Designing a nanobody against a GyrI-like protein

The chemical problem at this site is to cover a greasy surface without stranding the polar groups around it. The target, a GyrI-like small molecule binding domain-containing protein from a Methanophagales archaeon, presents aromatic and aliphatic side chains from a helix and neighboring strands, mixed with exposed backbone and bordered by charges. The binder is a nanobody, and both chains are numbered sequentially, without an antibody numbering scheme. All structures and binding effects here are computed rather than measured.

Target sequence: MKLAESGEVKVKTTKPQEVAFAVHKGSYQKLGEVFGKLVQWMEENRYAIVGPSVTVCYNDPHTTPEEELVSECQFPVRKRR

Starting nanobody: QVQLQESGGGLVQAGGSLRLSCAASGSIYRILYSGWYRQAPGKEREQVAGITNGGTTYYADSVKGRFTISRDNDTVYLQMNSLKPEDTAVYYCAAIVLPADRPYDVGAYWGQGTQVTVSS

Co-folded model of the target and the binder:
Amino acid sequence: MKLAESGEVKVKTTKPQEVAFAVHKGSYQKLGEVFGKLVQWMEENRYAIVGPSVTVCYNDPHTTPEEELVSECQFPVRKRR
Amino acid sequence: QVQLQESGGGLVQAGGSLRLSCAASGSIYRILYSGWYRQAPGKEREQVAGITNGGTTYYADSVKGRFTISRDNDTVYLQMNSLKPEDTAVYYCAAIVLPADRPYDVGAYWGQGTQVTVSS
């Protein structure tokens, strides 16, 4: 994927996109397991991945104890068939 | 910082094979997920294969049984067998990484893409 030139700030509107997601409480070092469960679920439920994944960080890792971190892994998806 | 370098693309006859490699370098603590995406002219981008650090794999229906993703340390491979003209596309490597110098800053990284052309 090619991104825009660095340094320029612009506004755009994106269209709605379904995501498959999982919320994780705890260390980011454990996110690999979260991605594993998410990918397995998408295979079992026949979702195709249609774009780059996104990780949402709900609290500040610099000030939040590791066991209290909350994050969300997302893949943009489309239902097959 | 973190860089992904693809190799292995090229021109191949239908029915042939290619092996793509994606080497990750830089300040890496852990690669959480790696994927191969492709985009042909006039088509939507799709993820053709993915692999987690625990070994769970994903394959698009169009490539199941023909493509195999695997990982060896920080290098991810895509073995593409029984290639068809419709596999012609630019293939991109992507990874979700915890950087070693910023372990609180999980991020997505992409390679520049490598052309795969399958002739009939």

In the starting model, the binder's L32, Y33, T52 and I96 gather around the target's helical F35. The binder's Y37 and Q47, both in the framework, hydrogen-bond to the backbone of target G51 and I49, while its E44, D61 and K64 form salt bridges. Each variant is compared with the baseline, the best design so far, which is initially this one.

The Y29->K/T52->D variant has a much lower predicted affinity than the baseline. The binder's Y29, in CDR1, had packed against and hydrogen-bonded to target Q29, and its T52, in CDR2, lay on target F35 and G36. The variant has no reliable pose. A carboxylate beside a phenyl ring could be costly to desolvate, but the two substitutions cannot be separated.

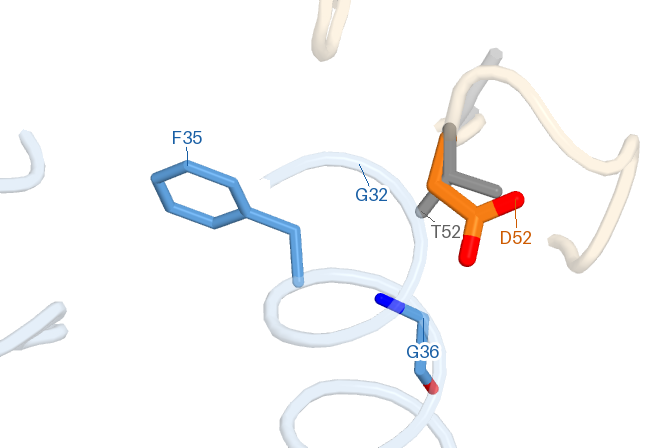
T52->D laid onto the earlier design's pose near target G32, F35 and G36, with the old side chain gray, the new one orange and the target's residues blue. The close-ups each come from a single predicted structure, whose polar contacts are dashed; a bond that most other predictions lack is treated as absent in the text.

After Y33->L/I96->P, the binder is expected to hold the target far more loosely, and its placement becomes uncertain. Its Y33, in CDR1, had covered target F35, V39 and F75, with I96 of CDR3 also touching F35. Leucine offers less surface than tyrosine and proline constrains the backbone, so either could disturb this hydrophobic cluster.

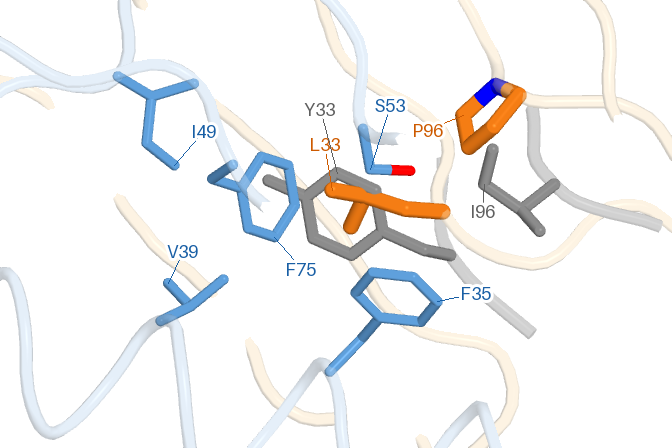
Y33->L/I96->P with target F35, V39, I49, S53 and F75.

The Y33->F/T56->S variant, modelled with the target, is seemingly a weaker binder, again without a dependable pose. Both substitutions are conservative: the binder's Y33 loses its hydroxyl, and its T56, which sat on target G36 and V39 from CDR2, loses a methyl. Keeping the aromatic ring is not sufficient in this pairing, although the serine may be responsible.

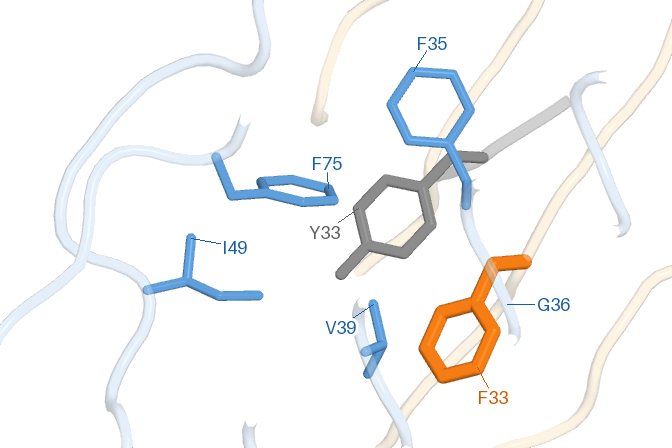
Y33->F with target F35, G36, V39, I49 and F75.

With Y104->L, predicted affinity falls steeply. The binder's Y104, in CDR3, had rested on P61 in a target loop, and without it the complex cannot be placed with confidence. Tyrosine faces stack well on proline, and a shorter, branched leucine may lack the reach to replace that contact.

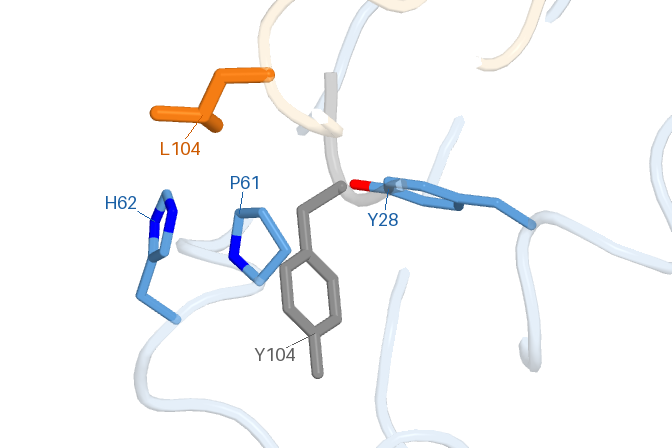
Y104->L laid onto the earlier design's pose, near target Y28, P61 and H62.

After T56->S/D105->Q, the modelled hold on the target is much looser, with no convincing pose. The binder's D105, in CDR3, had only grazed target H62, whereas its T56 packed on the helix. T56->S has now appeared in two weaker variants, which casts suspicion on the missing methyl without isolating it.

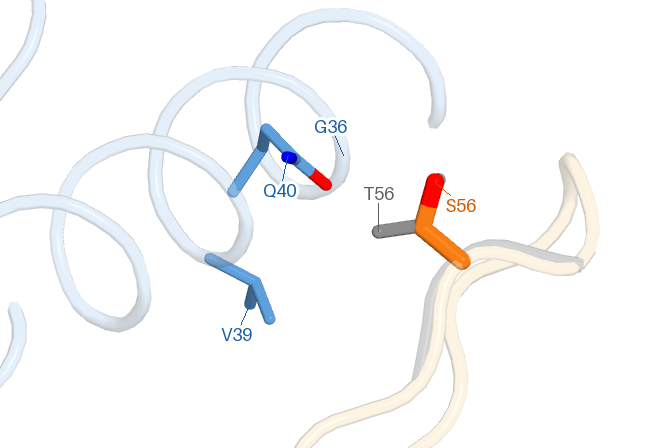
T56->S laid onto the earlier design's pose, near target G36, V39 and Q40.

The R30->F/Y104->F variant appears to be a weaker binder in the model. The binder's R30, in CDR1, had hydrogen-bonded to the backbone of target Q29, which a phenylalanine side chain cannot do. Binder position 104 keeps the ring that met target P61 but loses its hydroxyl. No trustworthy pose shows which change matters.

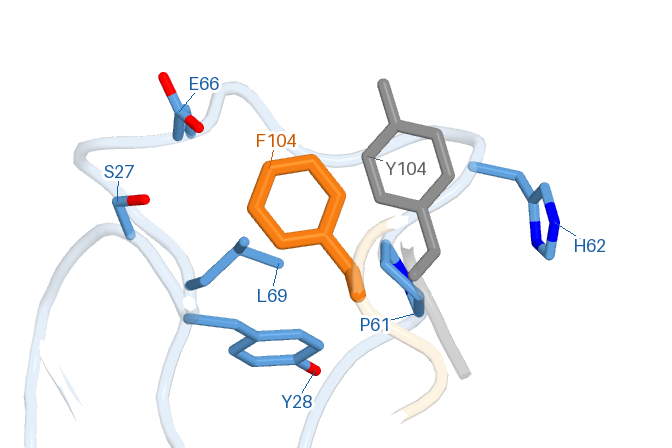
Y104->F laid onto the earlier design's pose, near target Y28, P61, H62, E66 and L69.

For T57->K, predicted affinity matches the baseline, which is retained. The binder's T57, in CDR2, only brushed target V39 and E43, and the lysine just brushes V39. It forms no salt bridge with E43, so the added charge probably stays in solvent.

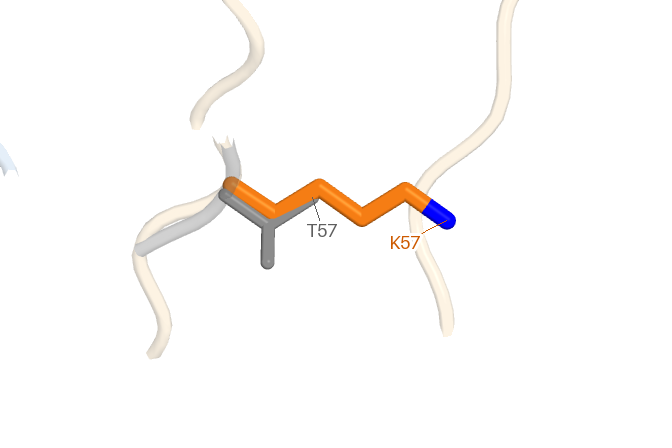
T57->K, with no target residue close enough to be drawn.

After Y33->G, the binder is predicted to grip far more loosely and has no settled pose. This substitution tests binder position 33 alone, removing the whole side chain that spanned target F35, V39 and F75. The likely costs are an uncovered hydrophobic patch and a more flexible CDR1.

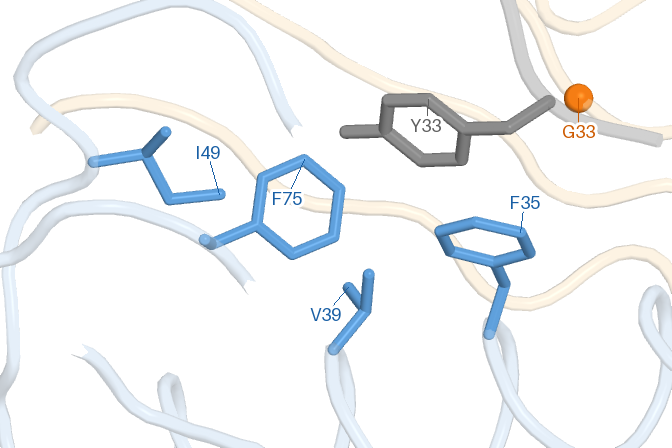
Y33->G laid onto the earlier design's pose, near target F35, V39, I49 and F75.

The R30->D/A108->S variant is, in the model, a much stronger binder, and it becomes the baseline. The binder's D30 gives up the arginine's hydrogen bond to target Q29 and makes no persistent contact. Its S108, in CDR3, just reaches target S53, where alanine made no lasting contact. Some packing on the target helix by binder L32, T52 and T56 is also lost. These contacts do not explain the gain, and neither substitution can take the credit alone.

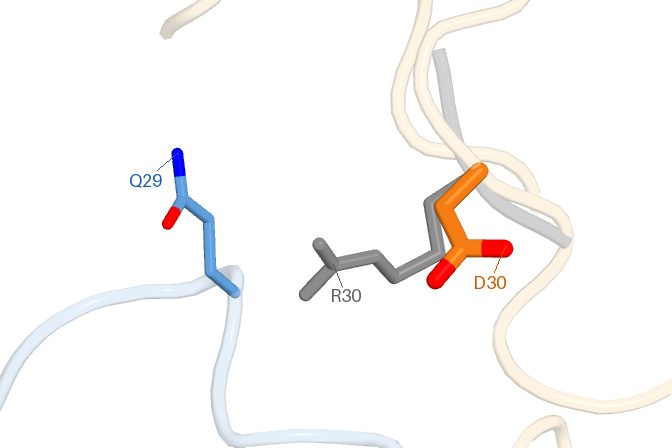
R30->D with target Q29.

With Y33->H/Y59->E, computed affinity drops far below the new baseline, and the pose is unreliable. Histidine puts a smaller, more polar ring where the binder's Y33 met target F35, V39 and F75. The binder's Y59, in CDR2, had hydrogen-bonded through its backbone to target E43 and R80. Glutamate could keep those bonds but brings a like charge near E43, so both substitutions are plausible causes.

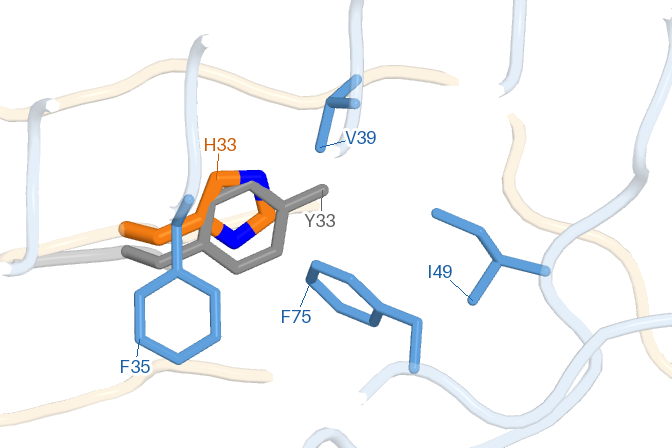
Y33->H with target F35, V39, I49 and F75.

After I96->L, the binder is expected to hold on more loosely. Leucine still packs on target F35, but the binder loses the salt bridge from E44 to target R78, the backbone bond from Q47 to target I49, and the packing of Y58 on target E43. Moving a branch point in the middle of the interface may shift the whole nanobody enough to loosen distant contacts.

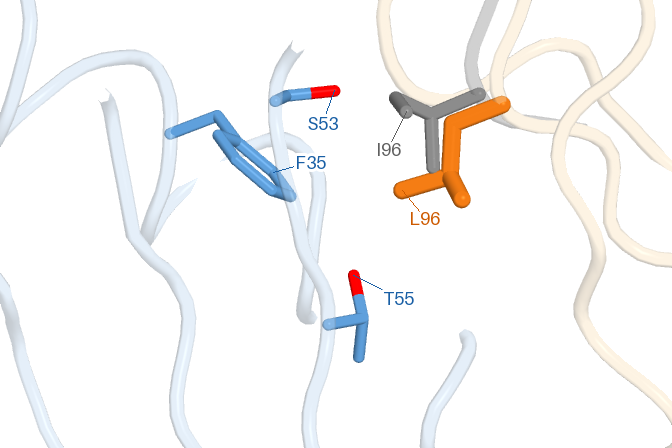
I96->L with target F35, S53 and T55.

The S108->L variant is modelled as a much weaker binder, with no well-defined pose. The binder's serine had scarcely touched target S53. Since both alanine and serine are accommodated here, leucine is probably too bulky, either for the gap to the target or for the fold of CDR3.

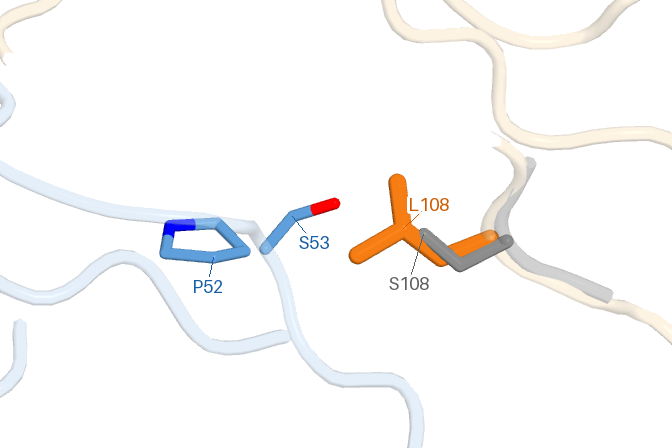
S108->L laid onto the earlier design's pose, near target P52 and S53.

For D105->Q alone, predicted affinity is level with the baseline, and the substitution is not kept. The binder's aspartate had no stable contact, while glutamine hydrogen-bonds to target H62, and binder T56 regains target V39. An exposed hydrogen bond may do little better than the water it replaces. The result adds to the suspicion of T56->S in the earlier pair, though the baseline has since changed.

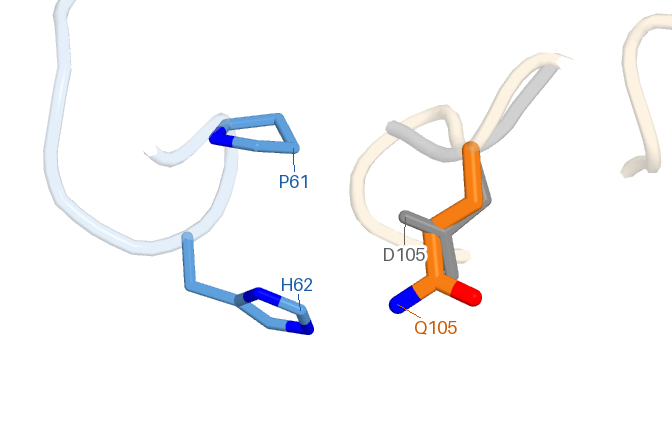
D105->Q with target P61 and H62.

After Y104->R, the binder is predicted to hold about as tightly as the baseline, which stays in place. Arginine keeps the packing on target P61, extends it to E66 and L69, and hydrogen-bonds to the backbone of P61 and T64. The binder's D105 also bonds to target H62, while its Y58 loses target E43. The extra contacts bring no net gain, but a long side chain with a flat, polar end can apparently stand in for tyrosine where leucine, on the earlier baseline, could not.

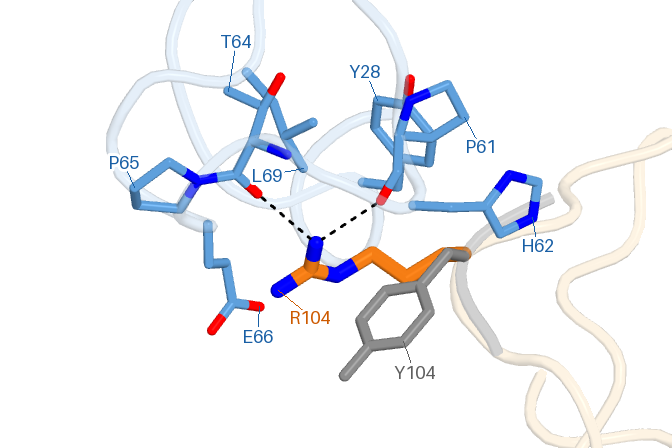
Y104->R with target P61, H62, T64, E66 and L69.

The Y58->I/D105->N variant looks like a weaker binder when modelled. The binder's Y58, in CDR2, had packed on target V39, E43 and I49 and hydrogen-bonded to R80 and the I49 backbone. Isoleucine keeps only the packing on V39 and I49, and binder N105, like the aspartate, makes no lasting contact. The binder's L32 and T52 gain packing on the helix, but its T56 leaves target G36, and its E44 and Q47 lose their bonds to target R78 and I49. Losing tyrosine's combination of ring and hydroxyl is the likelier cause, though it is not tested alone.

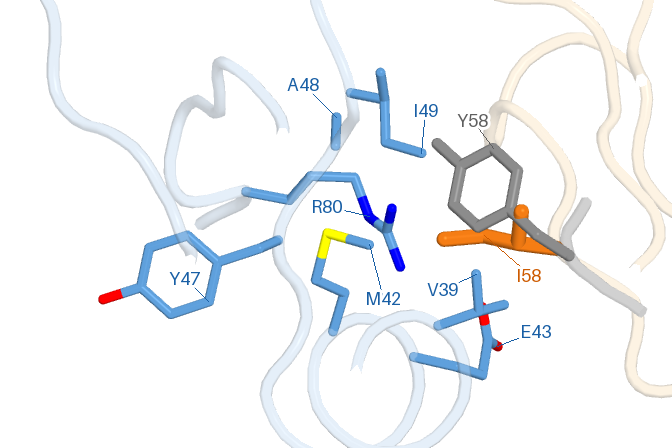
Y58->I with target V39, E43, I49 and R80.

With T52->N, predicted affinity rises, and the variant becomes the baseline. The binder's threonine had packed on target F35. Asparagine instead lies against G32 and G36 and hydrogen-bonds to the G32 backbone, while binder L32 loses target L31. Glycines leave a helix backbone accessible, which probably suits a small neutral amide. Aspartate, tried earlier alongside Y29->K, has a similar shape but is charged and cannot donate to a carbonyl.

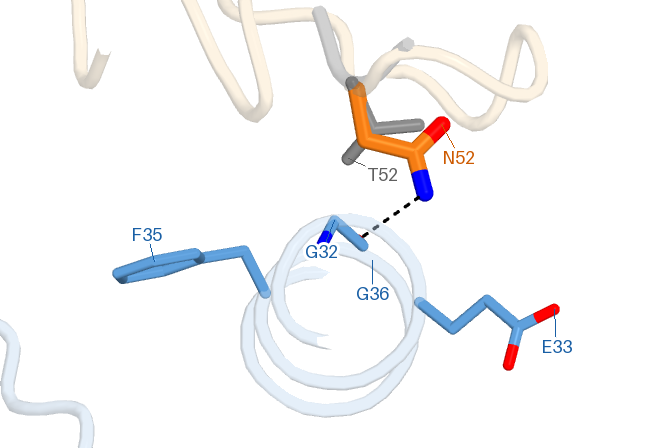
T52->N with target G32, E33, F35 and G36.

After Y29->R/G107->E, the binder is expected to hold the target more tightly, and both substitutions are carried forward. The binder's R29 only skims target Q29, giving up the tyrosine's packing and hydrogen bond, and CDR3 position 107 has no regular contact before or after. The gains lie elsewhere: binder L32 returns to target L31, binder Y58 bonds to the backbone of target Y47, and binder K64 packs on target E43. The effect may be an indirect change in seating, and it cannot be assigned to either substitution.

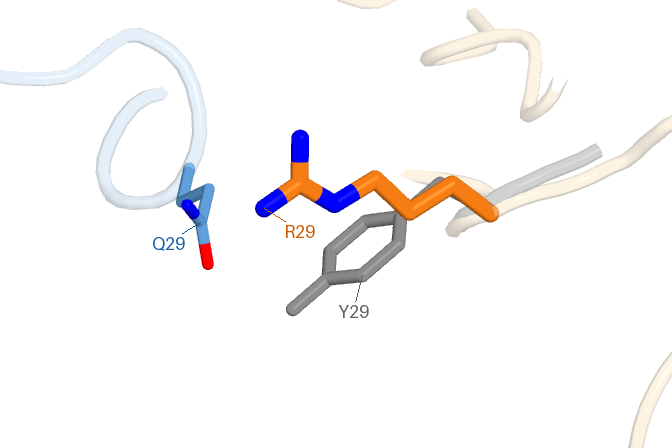
Y29->R with target Q29.

The L32->K variant is seemingly a far weaker binder in the modelled complex. The binder's leucine had packed on target L31, G32 and F35. Lysine keeps L31 and G32 but trades F35 for packing and hydrogen bonds with Q29, and binder Y58 loses its bond to target Y47. The new polar contacts presumably cannot repay the cost of putting a charge beside the hydrophobic cluster.

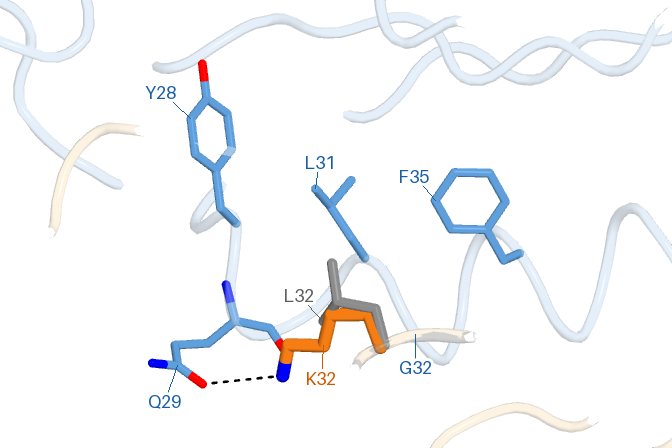
L32->K with target Y28, Q29, L31, G32 and F35.

The best design overall carries Y29->R/R30->D/T52->N/G107->E/A108->S. It is predicted to bind much more strongly than the starting nanobody, and its interface is modelled with confidence.

Final nanobody: QVQLQESGGGLVQAGGSLRLSCAASGSIRDILYSGWYRQAPGKEREQVAGINNGGTTYYADSVKGRFTISRDNDTVYLQMNSLKPEDTAVYYCAAIVLPADRPYDVESYWGQGTQVTVSS

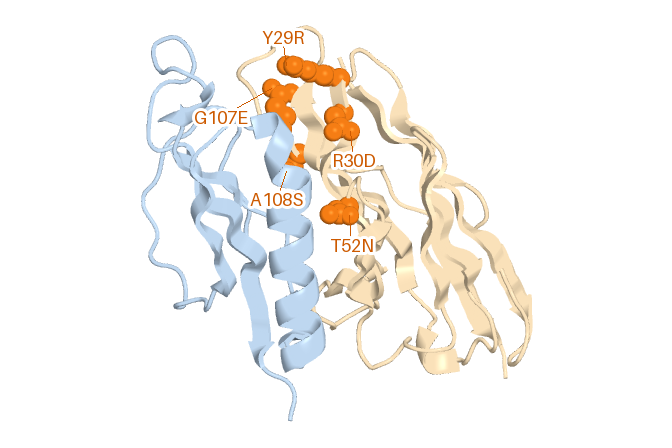
The whole final complex, with the target pale blue, the binder pale orange and the side chains that differ from the start as orange spheres.

What the predictions favor against this target is a closely fitted hydrophobic center. The binder's L32, Y33 and I96 surround target F35, with the tyrosine also covering V39 and F75, and even exchanging isoleucine for leucine is disfavored. Beside them, a neutral amide at binder position 52 suits the backbone at target G32, and threonine is the safer choice at binder position 56. The binder's Y58 supplies both packing and backbone hydrogen bonds around target I49. Its Y37 and Q47 bond to target backbone, and its E44, E46, D61 and K64 pair with target R78, R80, R46 and E43 respectively, although these framework positions were never varied.

Toward the edge, the models accept tyrosine or arginine at binder position 104 against target P61, favor a small residue at 108, and tolerate polar alternatives at 57 and 105. The binder's side chains at 29 and 30 need not bond to target Q29. The predictions argue against stripping the side chain from binder position 33, adding charge at 32, placing leucine at 104 or 108, and trading hydrophobic fit for extra hydrogen bonds.